# Designing an antibody Fv against an archaeal phosphoribosyltransferase domain

The target is a phosphoribosyltransferase domain-containing protein from unclassified Candidatus Altiarchaeales.

Target sequence (residues cited without a prefix): MRKKITAKLKSWTGIREACDKIGGKIINSGYKPDIIIAVARGGLVPAMNLSDILGIKDLVSIQVEHWGKTAEKDAKAKLKYNIDIFLPGRKVLIADDISDTGESFEVACEFIKNLNPGEIKTAAIHYVKTSRFKPDFYAETVDRTDEFIWIVYPWNIIEDTINLIEKLNISYSDTNKIKRELKENYGFIVDEKTLEKITAEMRRRC

Starting Fv (heavy chain H: and light chain L:, each numbered sequentially): VH: QVQLQQPGAEVVKPGASVRLSCKASGYTFAKRVMNWVKQRPGQGLEWIGNIHPKYSYINHNEKFKSKATLTADTSSSTAYMQLSSLTSDDSAVYYCARSEPLLLGLDYWGQGTTLTVSS VL: DVQMTQSPASLSVSVGETVTITCRASENVRFSLAWYQQKQGKSPQLLVYAVDSLAAGVPSRFSGSGSGTQYSLKINSLQSEDFGSYYCQHSDGGKFTFGSGTKLEIK

The predicted pose of the binder on its target:
């Protein structure tokens, strides 16, 4: 039996509050980073928030590219672009939105470690309990023991909602039906104005 | 087209010092770490150390820390390695090789300088 | 520091055979594992990076694999140009470590 999917929409206000919590944990730990490295794209949001909260103006991004592999092989991740920055002696904070499998953090840490930083710490909004990489700082854990919890961030709302609608395999002619089916099948509550925007985008792609 | 040019051979006396050169072209020399690798006849590869030319940041293999001095001249796009207090154990081929951070590896190599320490 | 031990140290094989070369690390190395080919009298050349990714221009008969502390380079249907020495390499903290080497000779 496949596990039930529960989709949880995060608000922009909720994201800022989560980042305030992470910032507090960093301050209380005594860790004083002097540069933030965002793992694009999702890491840009917590990185920008932590830059404000911690007063750290030095912020750069890296991008980890994921290779799709067959079920017979592990997925691989690689850094997409070089950065030209001096890290020796610096205290680095690497930020991403979620530690799901942990592979993005593992690749990012290995790459940055080879640039000889003085110290590396990691932060994420969400830490999935089965992830092979536990961030040093996080706001919330995700437990997928009983159901598959799908976190829908505000910066992914269009793509994630399209994917959820497509899994329903229903007619797209009735926005009210789609709204009801998203709630009933996934516990996913999205307002009608947002859903109209998303269904318009689905039609544009056809 | 990245090229790393090294002199083919150097012959020196025991106890002397020598400065080996590696002239780079085809990329921005100042922005890439340059590595030095030793290979004795019939032996494997041994990493000596590297230098970031822009920042003069140096890593050494501890075995070579007192033997090798790494420098770089960004105006001539040339990396240098000075080997001191030469002995017959220093007779080897010495390669320069450029780091590629995305690959965590050495993507371009010089042809090597054969150093002979001869009495 | 991570130590890299290759096996076999040498191997005599014929053209057309399939060869597997092994590299064992003293610690878990994850993604920073590369392979180099050195033909007789030439400088080394990057062959595989990130465990299993082929460097530009490298034929598909070469493949890398492995995880944890155990890594392999496989050469399918050996060609006469494949004879030479092979080295694995790890990078940590901006420092490089080469494996002990494997010499591949014509039988």
């Amino acid at each position: 039996m496949r596990k039930k999917i529960t989709a949880k929409l995060k608000s922009w206000t909720g994201i800022r509050e989560a980042c305030d919590k992470i910032g507090g944990k960093i301050i209380n730990s005594g860790y004083k980073p002097d540069i933030i490295i965002a793992v694009a794209r999702g890491g840009l949001v917590p990185a920008m928030n932590l830059s404000d909260i911690l007063g750290i103006k030095d912020l750069v991004s890296i991008q980890v590219e994921h290779w799709g592999k067959t079920a017979e092989k592990d997925a691989k991740a690689k850094l997409k672009y070089n950065i030209d920055i001096f890290l020796p002696g610096r205290k680095v904070l690497i930020a991403d939105d979620i530690s799901d499998t942990g592979e993005s953090f593992e690749v990012a840490c290995e790459f940055i470690k080879n640039l000889n930083p003085g110290e590396i710490k990691t932060a994420a909004i969400h830490y999935v309990k089965t992830s092979r990489f536990k961030p040093d700082f996080y706001a919330e854990t995700v437990d997928r023991t009983d159901e598959f919890i799908w976190i829908v961030y505000p910066w992914n709302i269009i793509e994630d909602t399209i994917n959820l609608i497509e899994k329903l395999n229903i007619s797209y002619s009735d926005t009210n039906k789609i709204k009801r089916e998203l709630k009933e099948n996934y516990g996913f509550i999205v307002d009608e104005k947002t859903l109209e925007k998303i269904t318009a985008e689905m039609r544009r792609r056809c | 087209q990245v090229q790393l040019q090294q002199p083919g051979a150097e012959v020196v006396k025991p106890g002397a010092s020598v400065r080996l050169s590696c002239k780079a072209s085809g990329y921005t020399f100042a922005k890439r770490v340059m590595n030095w690798v030793k290979q004795r006849p019939g032996q494997g590869l041994e990493w000596i150390g590297n230098i970031h030319p822009k920042y003069s940041y140096i890593n050494h293999n501890e075995k070579f820390k007192s033997k090798a001095t790494l420098t770089a001249d960004t105006s001539s796009s040339t990396a240098y390695m000075q080997l001191s207090s030469l002995t017959s154990d220093d007779s080897a081929v010495y390669y320069c090789a450029r780091s590629e951070p995305l690959l965590l590896g050495l993507d371009y190599w010089g042809q090597g300088t054969t150093l002979t320490v001869s009495s | 520091d991570v130590q890299m031990t290759q096996s076999p140290a040498s191997l005599s094989v014929s053209v057309g055979e399939t060869v597997t070369i092994t590299c064992r690390a003293s610690e878990n190395v994850r993604f920073s594992l590369a392979w180099y080919q050195q033909k007789q009298g030439k400088s080394p050349q990057l062959l595989v990076y990130a465990v299993d990714s082929l460097a530009a221009g490298v034929p598909s008969r070469f493949s890398g694999s492995g995880s944890g502390t155990q890594y392999s380079l496989k050469i399918n249907s050996l060609q006469s140009e494949d004879f030479g020495s092979y080295y694995c390499q790890h990078s940590d903290g901006g420092k490089f470590t080469f494996g002990s080497g494997t010499k591949l000779e014509i039988k």

All structures and binding effects here are computed, and only experiments could confirm them.

## Around target Asn116 and Phe86

The first candidate changes L:glycine 93 to serine in CDR-L3 and comes out ahead in the prediction. The glycine makes a backbone hydrogen bond to target Asn116, which the serine keeps while adding one to Asn114. Serine is less flexible and may steady the loop against both asparagines. This becomes the working design.

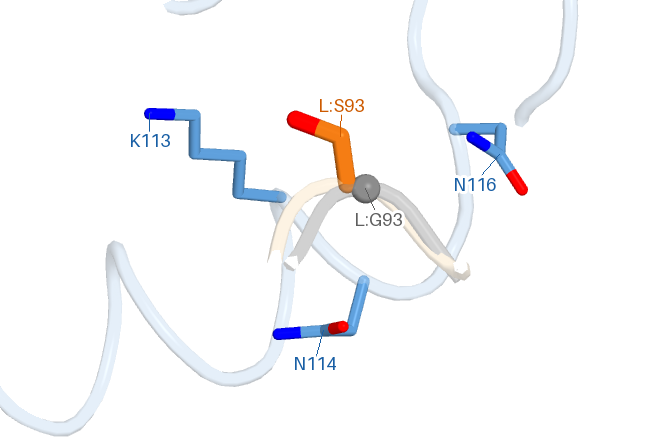
L:glycine 93 to serine near Lys113, Asn114 and Asn116, with the old side chain gray, the new one orange and target residues blue. The close-ups each come from a single predicted structure, whose polar contacts are dashed; a bond that most other predictions lack is treated as absent in the text.

Mutating H:tyrosine 57 to tryptophan in CDR-H2 puts the next candidate far behind. The tyrosine rests against Pro88 and Asn116, whereas tryptophan yields no reliable model of the complex. Aromatic rings pack well on proline, but the larger indole may not fit here.

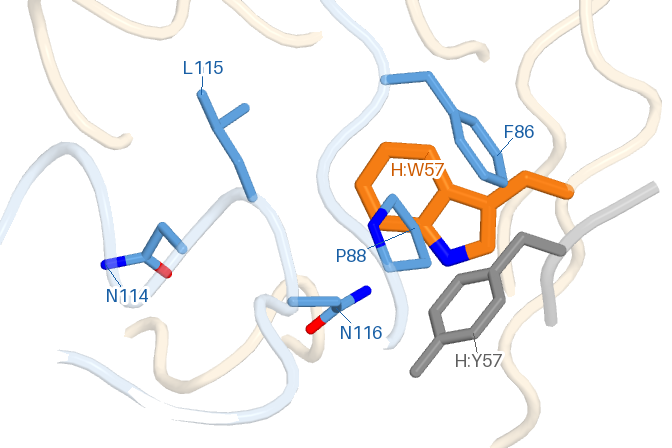
H:tyrosine 57 to tryptophan near Phe86, Pro88 and Asn116.

Changing H:tyrosine 55 to methionine and H:tyrosine 57 to histidine also comes out far behind. The original rings cover Phe86, Pro88 and Asn116, and the candidate has no dependable pose. A flexible chain and a smaller polar ring may cover this patch poorly, though their effects cannot be separated.

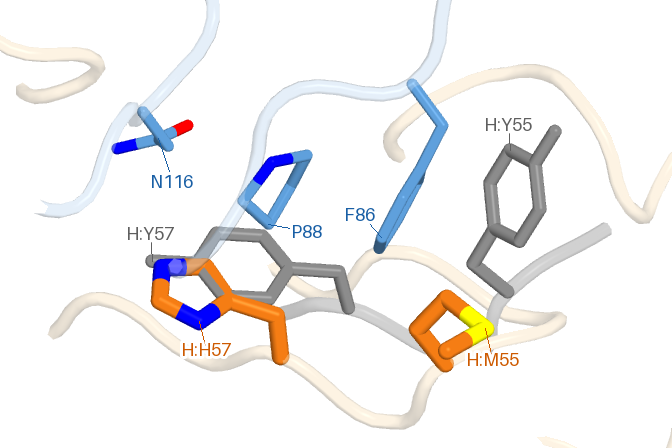
H:tyrosine 55 to methionine and H:tyrosine 57 to histidine near Phe86, Pro88 and Asn116.

## The target's Leu79 to Phe86 stretch and Glu106

With H:lysine 31 to arginine in CDR-H1 and H:leucine 102 to valine in CDR-H3, the candidate falls behind in the prediction. Arginine preserves the lysine's packing and salt bridge with Asp84. Valine keeps the leucine's contacts with Leu79, Tyr81 and Asn82, including the backbone hydrogen bond to Asn82, but misses Lys80. Its shorter reach is a plausible cause, although the arginine may contribute.

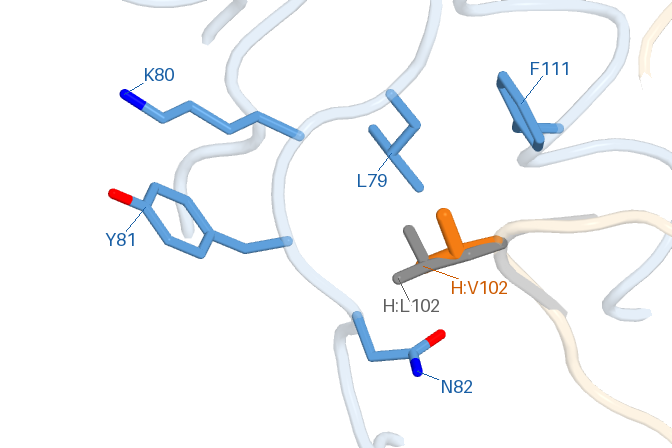
H:leucine 102 to valine beside Leu79, Lys80, Tyr81, Asn82 and Phe111.

Next, H:tyrosine 55 to glutamate and, in CDR-L1, L:arginine 30 to tyrosine together land far behind. The old residues lie against Phe86 and Glu106 respectively, and the new contacts cannot be placed with confidence. Either putting a charge beside a hydrophobic ring or removing a positive charge near a glutamate could be costly.

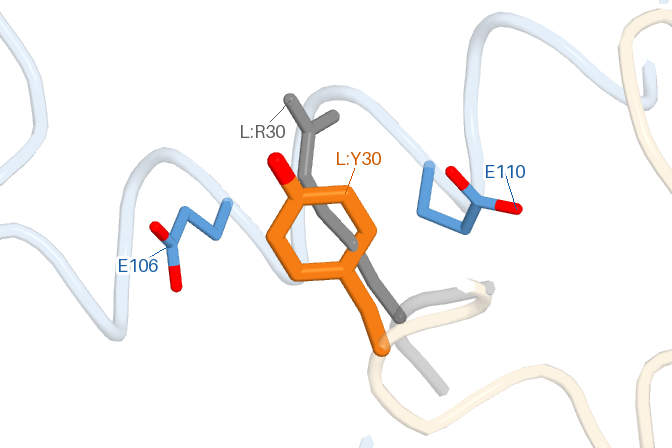
L:arginine 30 to tyrosine near Glu106 and Glu110.

Pairing H:arginine 32 to lysine in CDR-H1 with H:tyrosine 57 to tryptophan leaves the candidate far behind. H:Arg32 only grazes Asn82, while H:Tyr57 supports Pro88 and Asn116. No convincing complex emerges, as with the tryptophan alone, so little can be learned about the lysine.

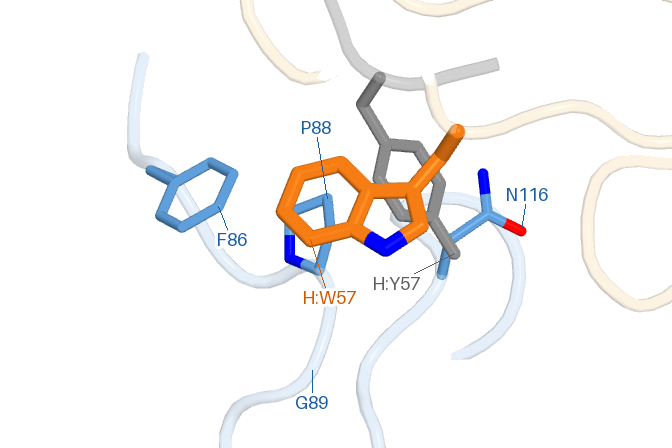
H:tyrosine 57 to tryptophan near Phe86, Pro88, Gly89 and Asn116.

## CDR-L3 and the heavy-chain loops

The single mutation L:glycine 94 to threonine comes out far behind in the prediction. The glycine hydrogen-bonds to Asn114 through the backbone, and with threonine the pose becomes uncertain. A branched side chain may crowd the loop or forbid a backbone shape open to glycine.

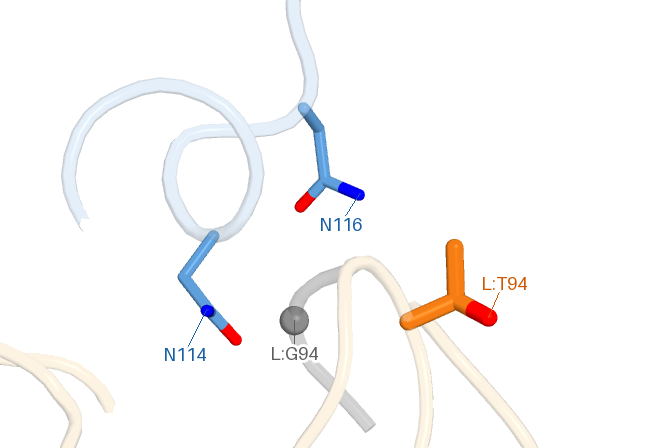
L:glycine 94 to threonine, overlaid on the earlier design's pose near Asn114 and Asn116.

A candidate combining H:lysine 31 to tryptophan with L:lysine 95 to isoleucine in CDR-L3 trails by a wide margin. H:Lys31 forms a salt bridge with Asp84, while L:Lys95 has no lasting target contact. The new pose is unreliable. Tryptophan cannot supply that charge pairing, but the isoleucine might also disturb its own loop.

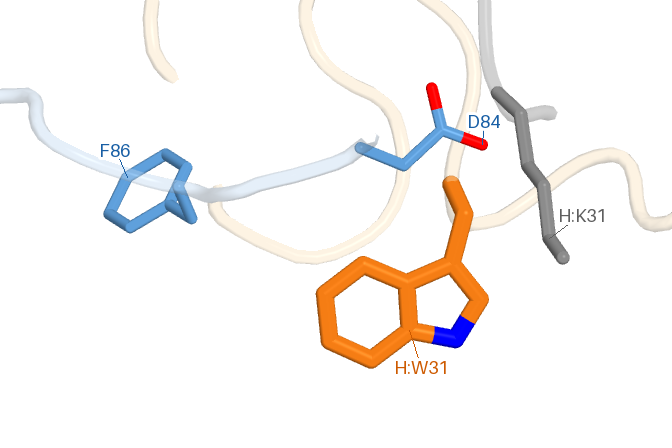
H:lysine 31 to tryptophan near Asp84 and Phe86.

Changing L:serine 93 to aspartate drops the candidate far behind. The serine's backbone hydrogen bonds to Asn114 and Asn116 give way to an uncertain complex. Since glycine and serine both work in the models, this position seems to need a small, uncharged residue, perhaps because L:Asp92 already places a negative charge next door.

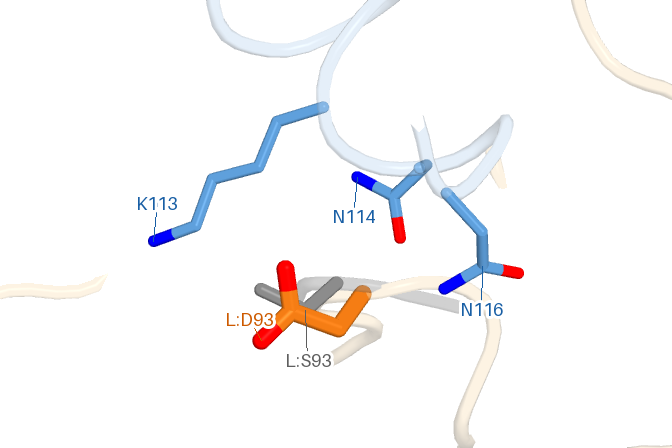
L:serine 93 to aspartate near Lys113, Asn114 and Asn116.

Mutating H:leucine 102 to phenylalanine while returning L:serine 93 to glycine also comes out far behind. The leucine lies along Leu79 to Asn82 and the serine bonds to Asn114 and Asn116, but the candidate cannot be placed reliably. The reversion undoes an earlier gain, and the rigid ring may additionally fit poorly.

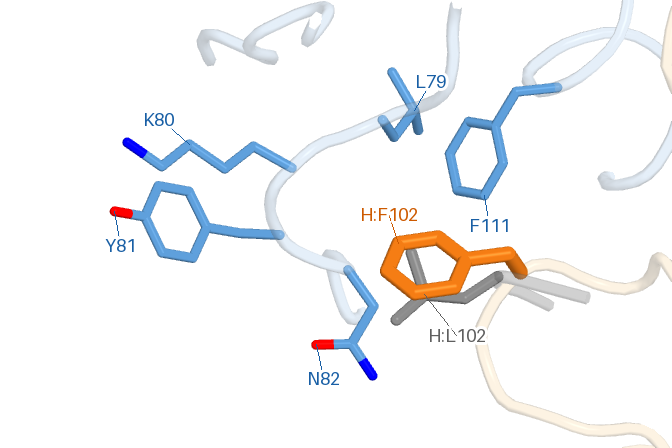
H:leucine 102 to phenylalanine beside Leu79, Lys80, Tyr81, Asn82 and Phe111.

## The target's Glu110 helix and Lys78 strand

With L:serine 32 to leucine in CDR-L1 and L:serine 53 to threonine in CDR-L2, the prediction is about level. L:Leu32 trades a backbone hydrogen bond to Glu110 for packing on Asn114, while L:Thr53, like the serine, only brushes Lys78.

The pose shifts. H:His52 gains packing on Phe86, H:Leu102 gains a backbone hydrogen bond to Asn114, and H:Tyr57 switches from packing on Asn116 to hydrogen-bonding with it. Hydrogen bonds from H:Asn59 to Asn116 and H:Glu100 to Asn82 disappear. Gains and losses appear to cancel, and the working design still carries only the L:Ser93 mutation.

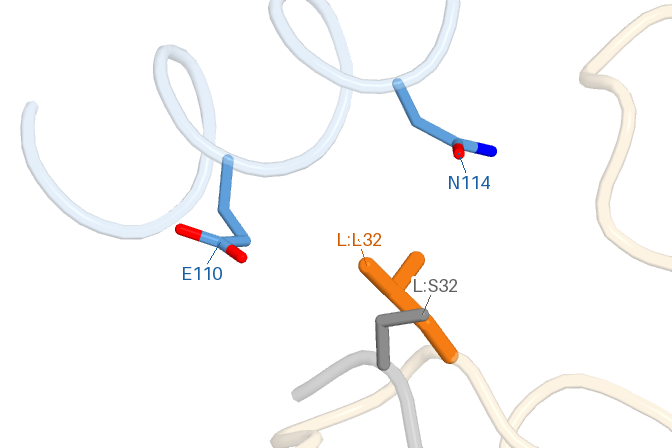
L:serine 32 to leucine near Glu110 and Asn114.

The pair H:leucine 102 to tryptophan and, in CDR-L3, L:serine 91 to threonine comes out far behind. Beforehand, the leucine covers Leu79 to Asn82 and the serine hydrogen-bonds to Asn114; afterward, there is no trustworthy pose. Both mutations add bulk, and either might crowd the interface.

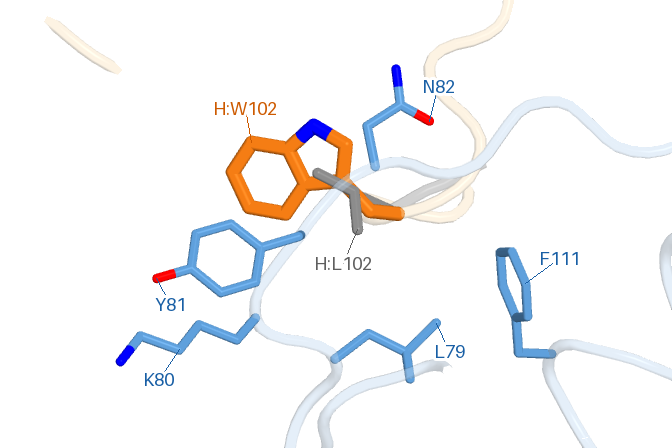
H:leucine 102 to tryptophan beside Leu79, Lys80, Tyr81, Asn82 and Phe111.

Changing L:phenylalanine 31 to isoleucine in CDR-L1 and L:alanine 50 to leucine in CDR-L2 moves the candidate ahead in the prediction. Isoleucine keeps the packing on Val107 and Glu110 but gives up Glu106 and a backbone hydrogen bond to Glu110. Leucine reaches Lys78, where alanine had no stable contact, plausibly using the lysine's hydrocarbon stem as a greasy surface.

Elsewhere, H:Pro101 leaves Phe111, H:Leu104 leaves Glu110, and L:Ser32 loses its backbone hydrogen bond to Glu110. With these losses, the contacts do not fully explain the gain, and neither mutation can take sole credit. Both enter the working design.

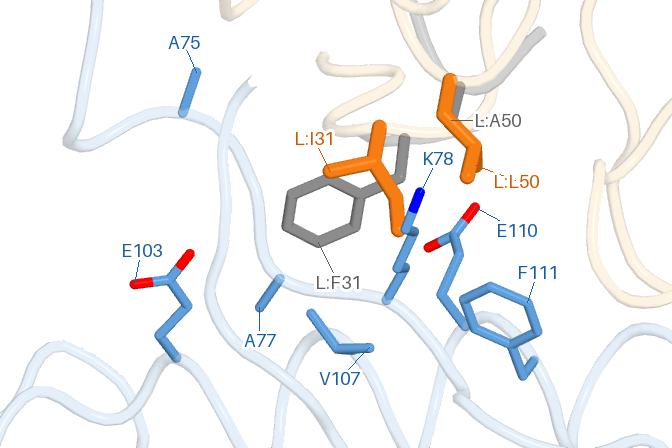
L:phenylalanine 31 to isoleucine and L:alanine 50 to leucine near Lys78, Val107, Glu110 and Phe111.

Combining L:leucine 50 to tyrosine with L:glycine 94 to serine sends the candidate far behind. The old residues contact Lys78 and Asn114 respectively, and the new ones cannot be confidently placed. The earlier threonine result suggests that position 94 resists side chains, though the larger tyrosine could also be responsible.

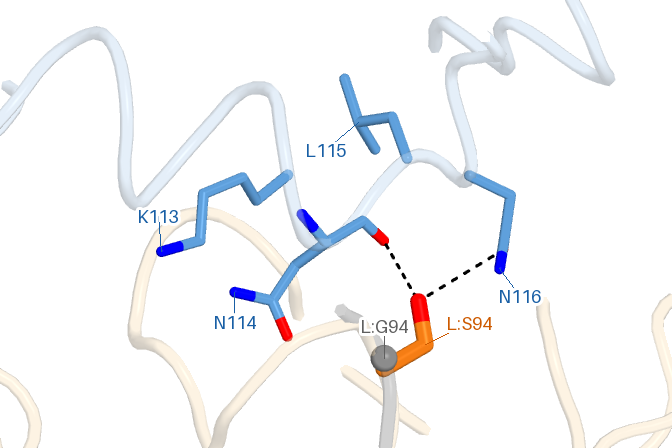
L:glycine 94 to serine near Lys113, Asn114, Leu115 and Asn116.

## Around target Asn82, Lys76 and Asn114

On its own, H:proline 101 to lysine in CDR-H3 comes out far behind in the prediction. Proline sits against Asn82, and lysine gives no dependable pose. The proline ring restricts the backbone, so replacing it may loosen the loop that presents H:Leu102.

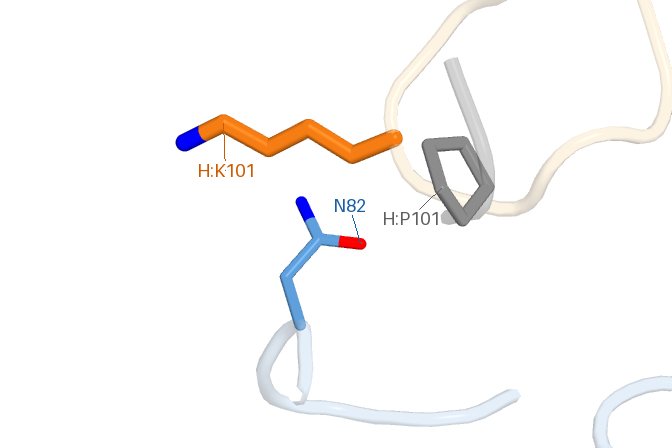
H:proline 101 to lysine, overlaid on the earlier design's pose near Asn82.

The candidate with L:aspartate 52 to tyrosine in CDR-L2 and L:serine 91 to alanine comes out ahead. Both aspartate and tyrosine pack on Lys76, but the ring may offer the lysine a broader surface. Alanine gives up the serine's hydrogen bond to Asn114 and only skims Glu110 and Asn114, so that bond appears dispensable in this pairing. The two mutations join the working design, their separate contributions unknown.

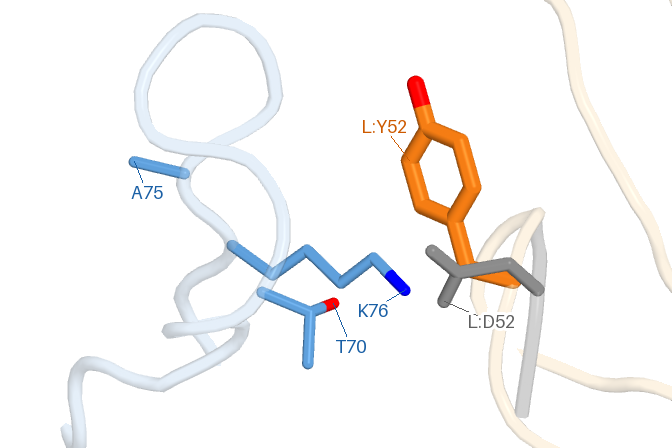
L:aspartate 52 to tyrosine near Thr70, Ala75 and Lys76.

Mutating H:leucine 102 to phenylalanine and L:glycine 94 to serine puts the candidate far behind. The leucine packs along Leu79 to Asn82 and the glycine bonds to Asn114, whereas the mutated complex remains uncertain. Both substitutions have appeared in other pairs that fell far behind, but neither has been tested alone.

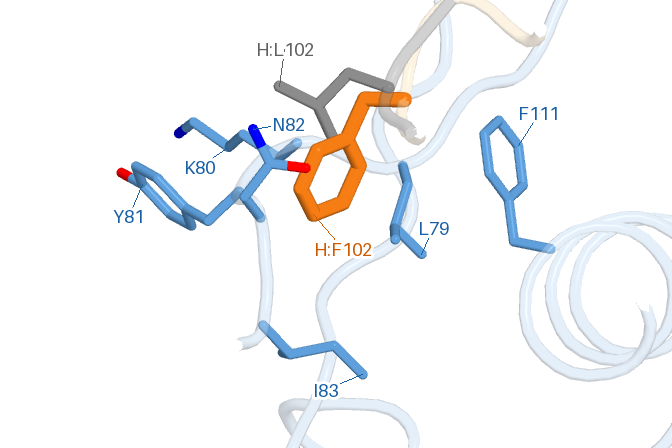
H:leucine 102 to phenylalanine, overlaid on the earlier design's pose near Leu79 to Ile83 and Phe111.

## The whole interface

The best design carries L:Ile31, L:Leu50, L:Tyr52, L:Ala91 and L:Ser93, with the heavy chain unchanged. It comes out far ahead of the start in the prediction, and its modelled interface is moderately confident.

Its sequence is: VH: QVQLQQPGAEVVKPGASVRLSCKASGYTFAKRVMNWVKQRPGQGLEWIGNIHPKYSYINHNEKFKSKATLTADTSSSTAYMQLSSLTSDDSAVYYCARSEPLLLGLDYWGQGTTLTVSS VL: DVQMTQSPASLSVSVGETVTITCRASENVRISLAWYQQKQGKSPQLLVYLVYSLAAGVPSRFSGSGSGTQYSLKINSLQSEDFGSYYCQHADSGKFTFGSGTKLEIK

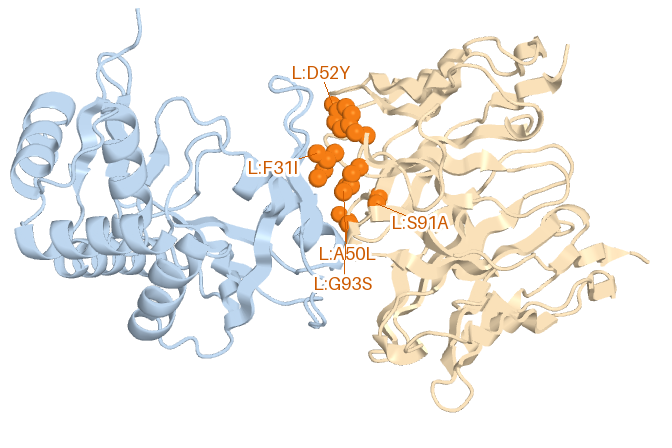
The final complex, with the target pale blue, the binder pale orange and side chains that differ from the start as orange spheres.

The predictions favor a heavy chain with H:Tyr55 and H:Tyr57 covering the target's Phe86 and Pro88, rigid H:Pro101 against Asn82, and medium-sized, aliphatic H:Leu102 along Leu79 to Asn82. Polar partners complete this surface: H:Glu100 for Asn82, H:Asn59 for Asn116, and a positive charge for Asp84, supplied by H:Lys54 in the final model.

On the light chain, they favor small L:Ser93 and L:Gly94 making backbone hydrogen bonds around Asn114 and Asn116, with acidic L:Asp92 paired to Lys113. Aliphatic L:Ile31 on Val107 and Glu110 is favored together with L:Leu50 on Lys78, as is aromatic L:Tyr52 on Lys76 together with small L:Ala91.

The clearest mutations to avoid, each far behind in the prediction on its own, give H:Trp57, H:Lys101, L:Asp93 or L:Thr94. Replacing H:Tyr55 or H:Leu102, or introducing L:Ser94, also looks unfavorable, though that evidence comes only from paired mutations.